Target, a bacterial PqqD family protein: MAKENIYRKKDEIVARKIADETILVPIRGKLADMQRIFSLNPVADFIWTQLEKETPVEKILSLMIDEFDVEEKKAEEDLLELIDDFLTENLIEKVA

Starting binder, a nanobody (VHH): EVQLVESGGGLVQAGGSLRLSCVASGINPIVGLRAWYRQPPGNERDWVATINPLETDYADSVKGRFTVSRDNAKNTLYLQMNSLEPEDTATYYCWDYLKNIWGQGTLVTVSS

Computed backbone of the complex, before any changes:
């Protein structure tokens, strides 16, 4: 996964704040895809927010390290795994 | 790497209660659909309950007696089983949709 890559949220993904959680709900028409409903922890929520701005992965990594004071190698591993999960579940797409 | 480990199984008399736990290893930044299944001796694995962040669903045979819940801070899924019957005897498994993994199972035996 190249660090200059840019990803964006898919249009059908609705985010809801319920209690202290951010919940992602894929909607097609009026129907929710109940198998692809996810809760995001604070780190995942932060990263999800950065994708709204079409921010390159390398910039997201930098912001993540600053926000959470996390070791760079661990942050990179976590970010790449998270992006892969988002892609696998069709929550985000690569910008052409 | 995520692993699921069930616990809380054991021997209980009919009418009794047990609470099963399913602990997911590691940090889980995204939590989605999870489920409990059970496999009675000599039978196939049957669906028991499903939970996602918004709702729960149950097999007809356990509605009103079993409750699934989760604690995201502990990466743990629970199954509260009340009013247990001998037909509830089974090995209980948890399953995670996102990673498509199963736990090793925990045996519940309900004696009459």
């Amino acid at each position: 996964m190249a660090k200059e890559n840019i990803y964006r949220k898919k249009d059908e993904i609705v985010a809801r704040k319920i209690a202290d959680e951010t919940i992602l709900v894929p909607i097609r028409g009026k129907l929710a895809d109940m198998q692809r409903i996810f809760s995001l922890n604070p780190v995942a929520d932060f990263i999800w927010t950065q994708l709204e701005k079409e921010t390159p992965v390398e910039k997201i990594l930098s912001l993540m390290i600053d926000e959470f004071d996390v070791e760079e190698k661990k942050a990179e591993e976590d970010l790449l795994e998270l992006i892969d999960d988002f892609l696998t579940e069709n929550l985000i797409e690569k910008v052409a | 790497e995520v692993q699921l480990v069930e616990s809380g199984g054991g021997l209980v008399q009919a009418g009794g209660s047990l609470r099963l736990s399913c602990v997911a290893s590691g940090i889980n930044p995204i939590v989605g659909l999870r489920a409990w299944y059970r496999q009675p001796p000599g039978n196939e694995r049957d669906w028991v309950a499903t939970i996602n962040p918004l709702e729960t669903d149950y097999a007809d045979s356990v509605k009103g007696r079993f409750t699934v819940s989760r604690d995201n801070a502990k990466n743990t899924l629970y199954l509260q089983m009340n009013s247990l019957e001998p037909e509830d005897t089974a090995t209980y498994y948890c399953w995670d949709y996102l990673k498509n993994i199963w736990g090793q199972g925990t045996l519940v035996t309900v004696s009459s």

The site combines a target strand around Ser39, a hydrophobic patch of Phe38, Leu40, Leu82 and Phe86, and an acidic helix bearing Glu81, Asp85 and Glu89. The binder's CDR1 loop pairs its backbone with target Ser39 and Asn41 and covers the patch. CDR2 lies against target Ile23, Met34 and Ile37, while CDR3 meets the helix.

Numbering is sequential along each chain rather than by an antibody scheme. All structures and effects on binding are computed predictions, not measurements. Each candidate modifies the working design, the best one so far.

## Candidate 1: Positions 30 and 54

Problem: What do I30Y in CDR1 and L54S in CDR2 do together?

Solution: By the model, the candidate is far less likely to bind, and it is dropped. Binder Ile30 originally rests on the hydrophobic patch, and Leu54 on target Ile23 and Ile37. Tyrosine may be too bulky or serine too small and polar, but the variant cannot be placed reliably, so its contacts are unknown.

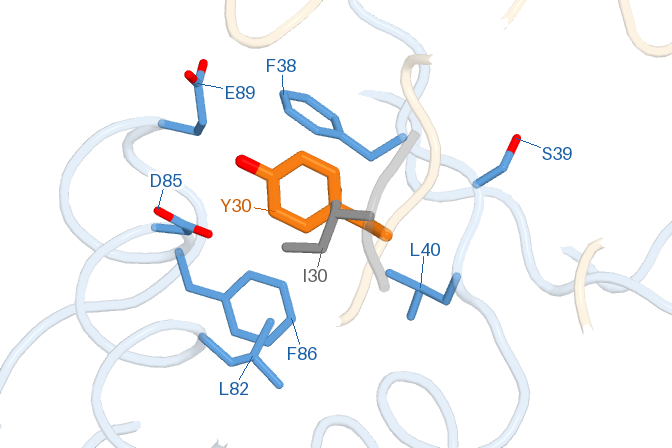
I30Y near target Phe38, Leu40 and Phe86, with the old side chain gray, the new one orange and target residues blue. The close-ups each come from a single predicted structure, whose polar contacts are dashed; the text counts only contacts that most of the models share.

## Candidate 2: Positions 32 and 99

Problem: How does G32N in CDR1 fare with K99R in CDR3?

Solution: Binding becomes far less likely in the model, and neither replacement is kept. Binder Gly32 only grazes target Ile37 and Phe38, while Lys99 forms salt bridges with target Glu81 and Asp85. Arginine preserves the charge, so crowding at position 32 is plausible, but there is no dependable structure to check and either replacement could be responsible.

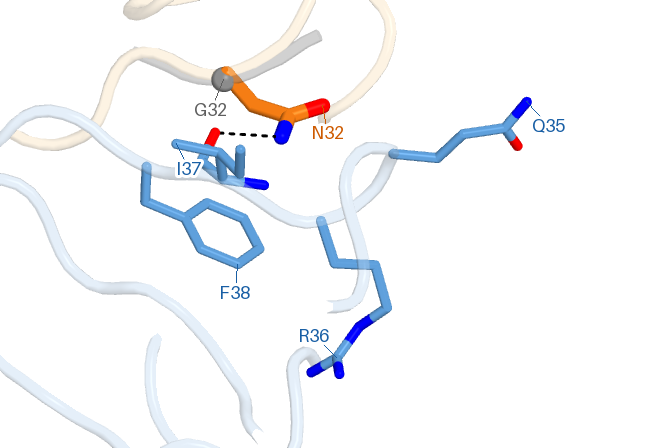
G32N near target Ile37 and Phe38.

## Candidate 3: Positions 30, 31 and 54

Problem: What follows from I30L and V31D in CDR1, plus L54K in CDR2?

Solution: The trio is predicted to be far less likely to bind and is discarded. Two charges replace hydrophobic binder residues: Val31, whose backbone pairs with target Ser39, and Leu54, which touches target Ile23 and Ile37. Charge may suit these surroundings poorly, though the new arrangement is too uncertain to tell.

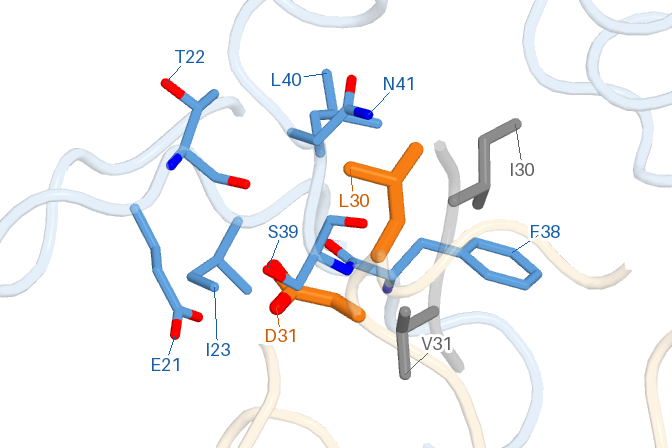
I30L and V31D, laid onto the earlier design's pose, near target Phe38, Ser39 and Leu40.

## Candidate 4: Position 33

Problem: What is the effect of L33F alone in CDR1?

Solution: The model finds binding less likely, so Leu33 stays. This leucine brushes target Gln35 and Ile37, whereas the larger phenylalanine settles against Gln35. The contacts do not explain the decline.

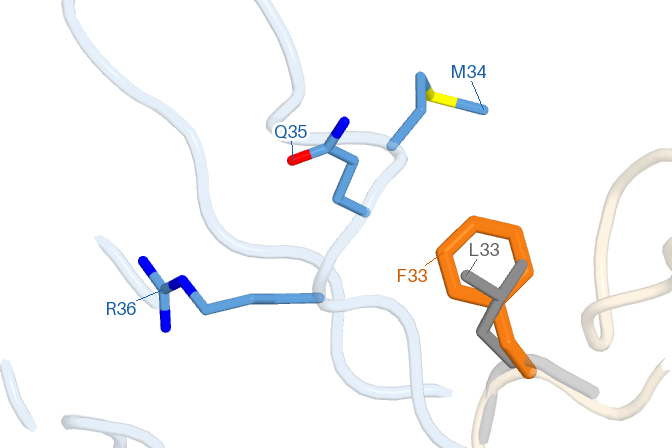
L33F near target Met34, Gln35 and Arg36.

## Candidate 5: Positions 33, 55 and 98

Problem: What happens with L33P, E55D and L98S, one in each CDR?

Solution: This candidate is less likely to bind, by the model, and is set aside. Binder Pro33 touches target Gln35, and Asp55 retains the contact with target Met34. Ser98, however, scarcely reaches target Phe38 and Glu89, which leucine covers, and binder Lys99 loses its salt bridge to Glu81. Poorer CDR3 contact may contribute.

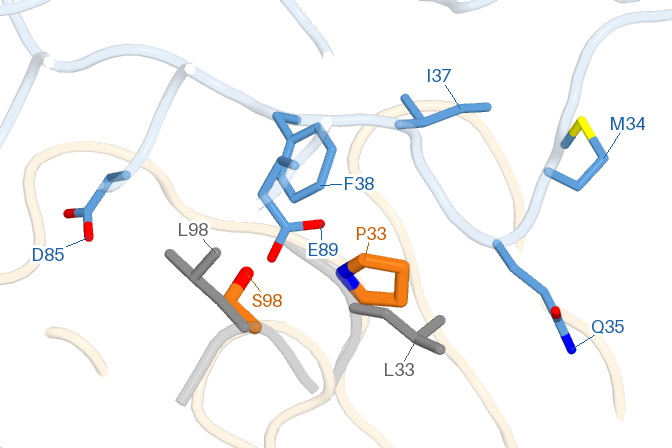
L98S and L33P near target Gln35, Phe38 and Glu89.

## Candidate 6: Positions 26 and 29

Problem: How does the design respond to G26T and P29L in CDR1?

Solution: It is more likely to bind, by the model, and both replacements enter the working design. Binder Leu29 keeps proline's backbone hydrogen bond to target Asn41 and its contact with Leu82, and adds packing against Asn41, Val43 and Asp78. Binder Tyr97 also gains a hydrogen bond to target Glu89. Thr26 makes no lasting contact, but the two replacements are not tested separately.

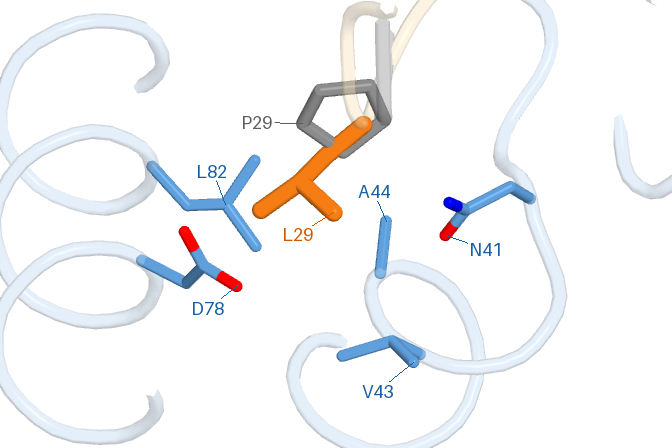
P29L near target Asn41, Val43, Asp78 and Leu82.

## Candidate 7: Position 52

Problem: What does N52R do in CDR2?

Solution: It makes predicted binding far less likely, and Asn52 is retained. The asparagine hydrogen-bonds to the backbone of target Met34, whereas arginine finds no stable partner. The binder shifts, separating its Leu54 from target Ile23 and its Glu55 from Met34. Arginine is probably too long for this spot.

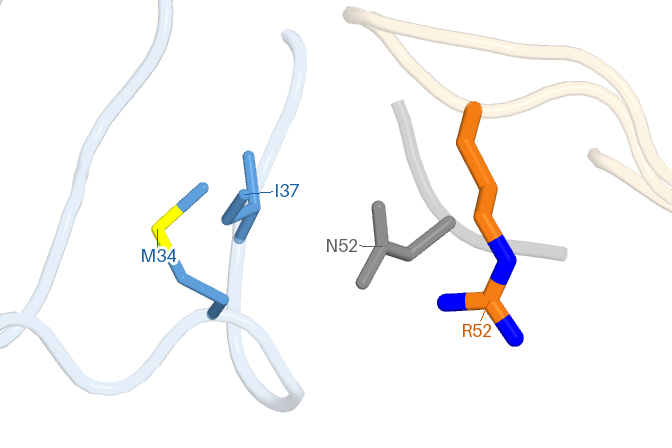
N52R near target Met34 and Ile37.

## Candidate 8: Position 98

Problem: How does L98P in CDR3 fare?

Solution: The model rates it far less likely to bind, so the working design keeps leucine. Proline still touches target Phe38 and Glu89 but misses Asp85. Binder Tyr97 trades target Gln35 for Phe38, while binder Leu33 and Leu54 lose target Gln35 and Ile23, respectively. Proline's constrained backbone may disturb how the loops sit together in this design.

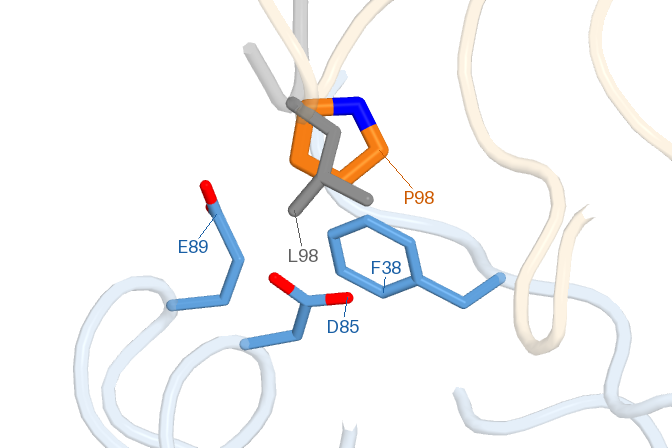
L98P near target Phe38, Asp85 and Glu89.

## Candidate 9: Positions 29, 53 and 97

Problem: What comes of changing all three CDRs with L29T, P53I and Y97S?

Solution: Binding is about as likely as before in the model, and the working design stands. Binder Thr29 adds a hydrogen bond to target Asn41 but packs less widely, Ile53 loses target Phe38 and Ser39, and Ser97 gives up tyrosine's contacts. The binder also shifts, bringing its Val2, Ser25 and Thr26 to target Glu81, Lys74 and Asp78, which may offset the losses.

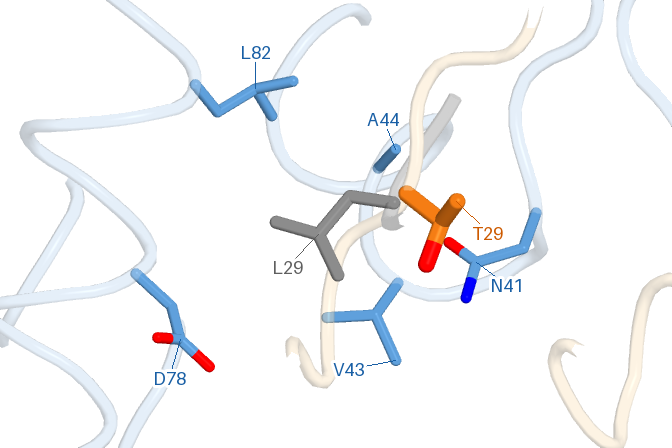
L29T near target Asn41, Val43 and Leu82.

## Candidate 10: Positions 30 and 55

Problem: What is the result of I30L in CDR1 with E55Q in CDR2?

Solution: The predicted likelihood of binding hardly moves, and neither is adopted. Binder Leu30 holds target Phe38 and Phe86 but loses Leu40, and Gln55 touches target Met34 as glutamate does. Position 30 seems to tolerate a similar aliphatic side chain, and the charge at 55 appears dispensable.

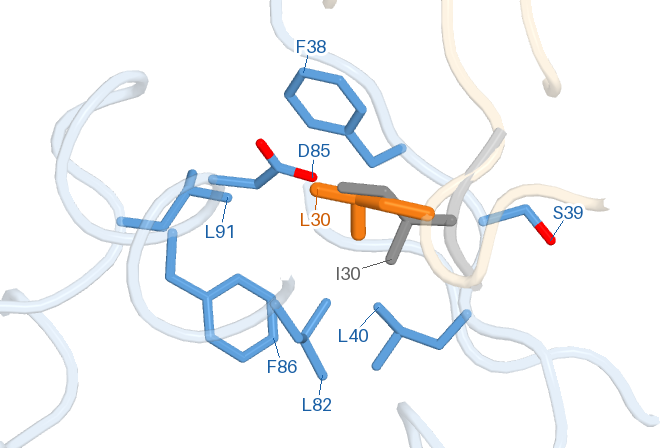
I30L near target Phe38, Leu40 and Phe86.

## Candidate 11: Positions 28, 29 and 53

Problem: How do N28E and L29I in CDR1 combine with P53I in CDR2?

Solution: Together they leave the design far less likely to bind, by the model, and are rejected. Binder Glu28 loses a faint contact with target Asn41, Ile29 misses target Val43 and Asp78, and Ile53 misses target Ile37 and Phe38. Thinner packing, or a new negative charge near the acidic helix, could account for this.

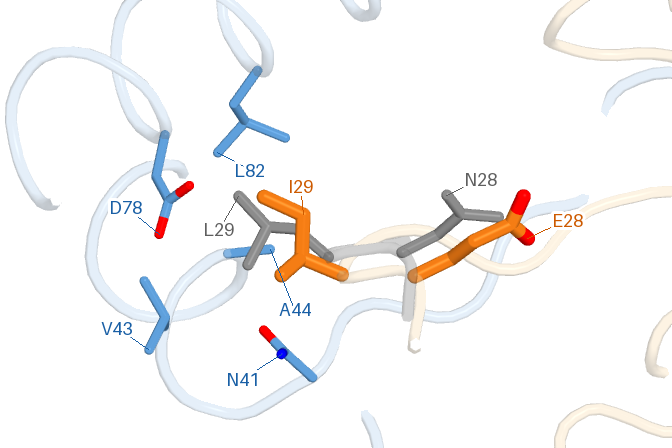
L29I and N28E near target Asn41, Asp78 and Leu82.

## Candidate 12: Positions 53 and 54

Problem: What happens when CDR2 takes P53L and L54M?

Solution: The model makes binding far less likely, so both are dropped. Binder Leu53 keeps proline's partners, but Met54 loses target Ile23 and only skims Ile37. The binder shifts, and its Leu29 leaves target Val43 and Asp78. New hydrogen bonds to target Lys74, Asp78 and Glu81 apparently fail to compensate.

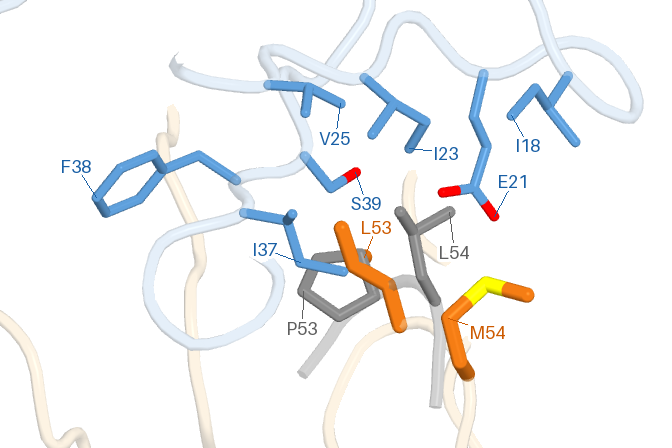
P53L and L54M near target Ile23, Ile37 and Phe38.

## Candidate 13: Position 29

Problem: What does L29K do on its own in CDR1?

Solution: The candidate is predicted to be less likely to bind and is not kept. Binder Lys29 preserves the backbone bond to target Asn41 and forms salt bridges with Asp78 and Glu81, but loses Val43. In CDR3, Tyr97 loses its hydrogen bond to target Glu89, and Leu98 leaves target Phe38. The charge pairs seem not to repay these losses.

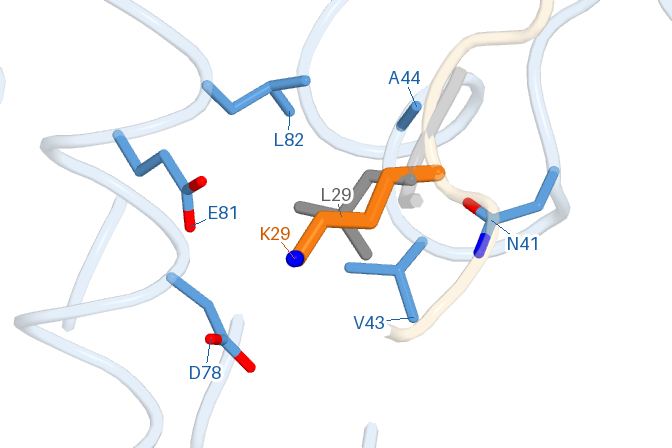
L29K near target Val43, Asp78 and Glu81.

## Candidate 14: Positions 28, 29 and 31

Problem: How does CDR1 fare with N28G, L29K and V31Y together?

Solution: By the model, binding is more likely, and all three join the working design. Binder Lys29 now forms no salt bridges and gives up leucine's packing, but adds a backbone hydrogen bond to target Asn41. Tyr31 retains valine's backbone pairing with target Ser39. Binder Ser25, Thr26 and Ile27 gain contacts with target Lys74, Asp78 and Asn41, although binder Asn52 loses its bond to Met34.

Flexible Gly28, lying lightly against target Asn41, Val43, Ala44 and Leu82, may let the loop settle differently. Since L29K alone is unfavorable, the gain appears to need at least one of its companions.

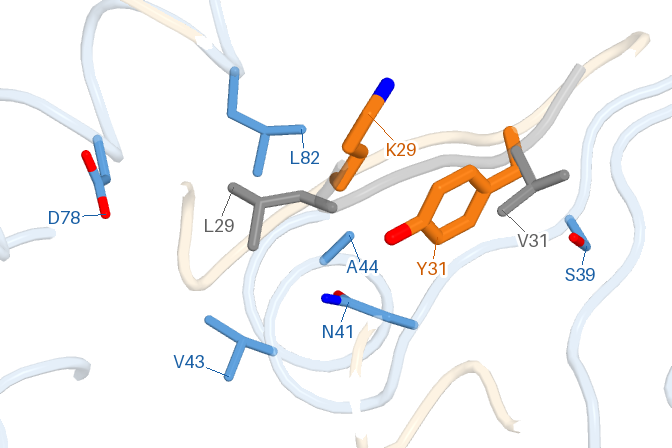
L29K and V31Y near target Ser39, Asn41 and Asp78.

## Candidate 15: Position 29

Problem: What is the effect of K29A in CDR1?

Solution: Alanine makes the design far less likely to bind in the model, so Lys29 remains. Both residues form the same backbone bonds with target Asn41. Elsewhere, binder Ile30 trades target Asp85 for Phe38, Ala73 leaves target Pro42, and Leu98 leaves Phe38. Local contacts do not explain so large a drop, though lysine's charge may complement the acidic helix from a distance.

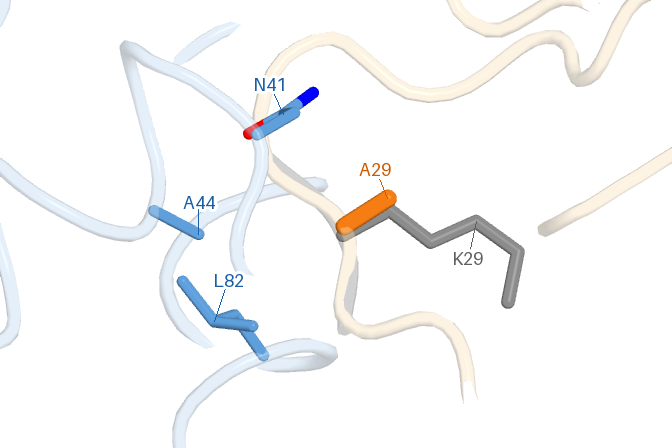
K29A near target Asn41, Ala44 and Leu82.

## Candidate 16: Position 98

Problem: What does L98P in CDR3 do in the present working design?

Solution: Here it makes binding more likely, by the model, and is carried forward. Proline again keeps target Phe38 and Glu89 and loses Asp85. Binder Ile30 and Tyr97 both gain contact with Phe38, and Thr26 exchanges packing for a hydrogen bond with target Asp78. The reversal from candidate 8 suggests that proline's value depends on the remodelled CDR1.

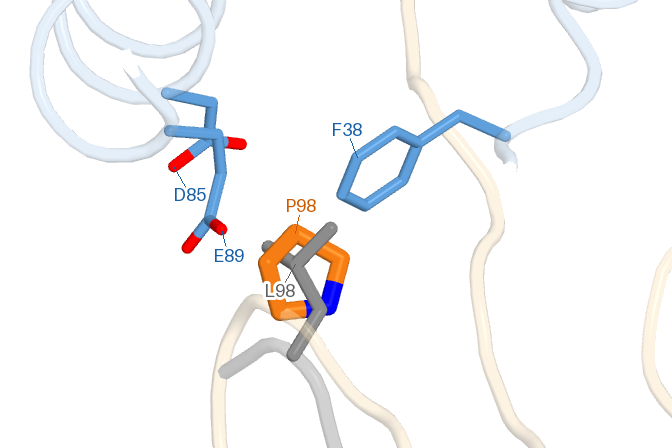
L98P near target Phe38, Asp85 and Glu89.

## Candidate 17: Positions 31 and 53

Problem: What follows from Y31I in CDR1 and P53V in CDR2?

Solution: The pair is far less likely to bind, according to the model, and is discarded. Binder Ile31 keeps the backbone bond to target Ser39 and adds contact with Asn41, while Val53 retains all of proline's partners. Binder Ile30 trades target Leu40 for Leu82. These modest changes leave the large decline unexplained.

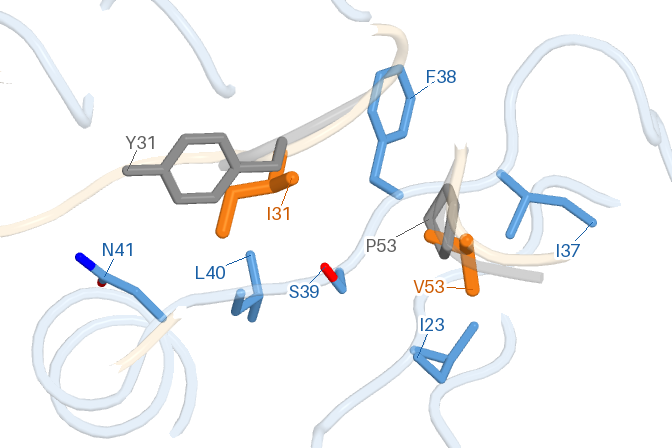
P53V and Y31I near target Ile23, Ser39 and Asn41.

## Candidate 18: Positions 28 and 31

Problem: What happens when G28N and Y31V restore two starting residues in CDR1?

Solution: Predicted binding becomes far less likely, so Gly28 and Tyr31 stay. Binder Asn28 presses against target Val43, Ala44, Ile47, Asp78 and Leu82, and Val31 keeps the backbone bond to target Ser39. Framework Asn72 exchanges hydrogen bonds with target Glu21 and Ser39 for one to the Leu40 backbone. Burying a polar amide among mostly hydrophobic groups may be costly, but losing tyrosine could matter too.

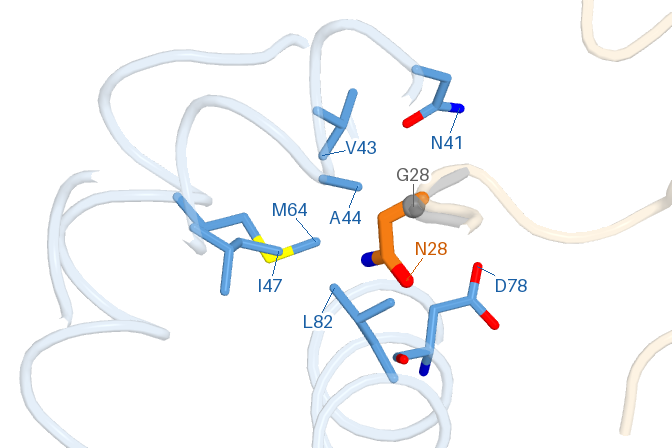
G28N near target Val43, Ala44, Ile47 and Leu82.

## What the target wants

The best design is candidate 16, which carries G26T, N28G, P29K, V31Y and L98P. By the model, it is far more likely to bind than the starting nanobody.

Its sequence: EVQLVESGGGLVQAGGSLRLSCVASTIGKIYGLRAWYRQPPGNERDWVATINPLETDYADSVKGRFTVSRDNAKNTLYLQMNSLEPEDTATYYCWDYPKNIWGQGTLVTVSS

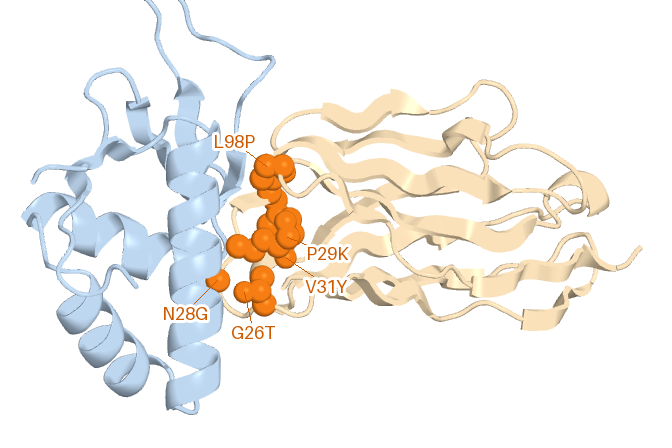
The final complex, with the target pale blue, the binder pale orange and side chains that differ from the start as orange spheres.

The predictions favor a CDR1 whose backbone pairs with target Asn41 and Ser39 through positions 29 and 31, with Gly28, Lys29 and Tyr31 working as a set. Around them, an aliphatic residue at 30 covers the hydrophobic patch, Ile27 rests on target Val43, Met64 and Val70, and Thr26 hydrogen-bonds to target Asp78.

They also favor compact Pro53 and hydrophobic Leu54 beside target Ile37. In CDR3, Tyr97 and Pro98 meet target Phe38 and Glu89, while Lys99 pairs with target Glu81 and Asp85. The binder's framework adds polar contacts, from Arg70 and Asn72 to target Glu21 and from Asn75 to target Asn41.

The predictions disfavor Phe33 and Arg52 in the binders where they are tried, Ala29 in place of lysine, and either Lys29 or Pro98 without the rest of the remodelled CDR1. Added contacts or salt bridges do not reliably improve predicted binding, so each replacement is best judged together with the loops around it.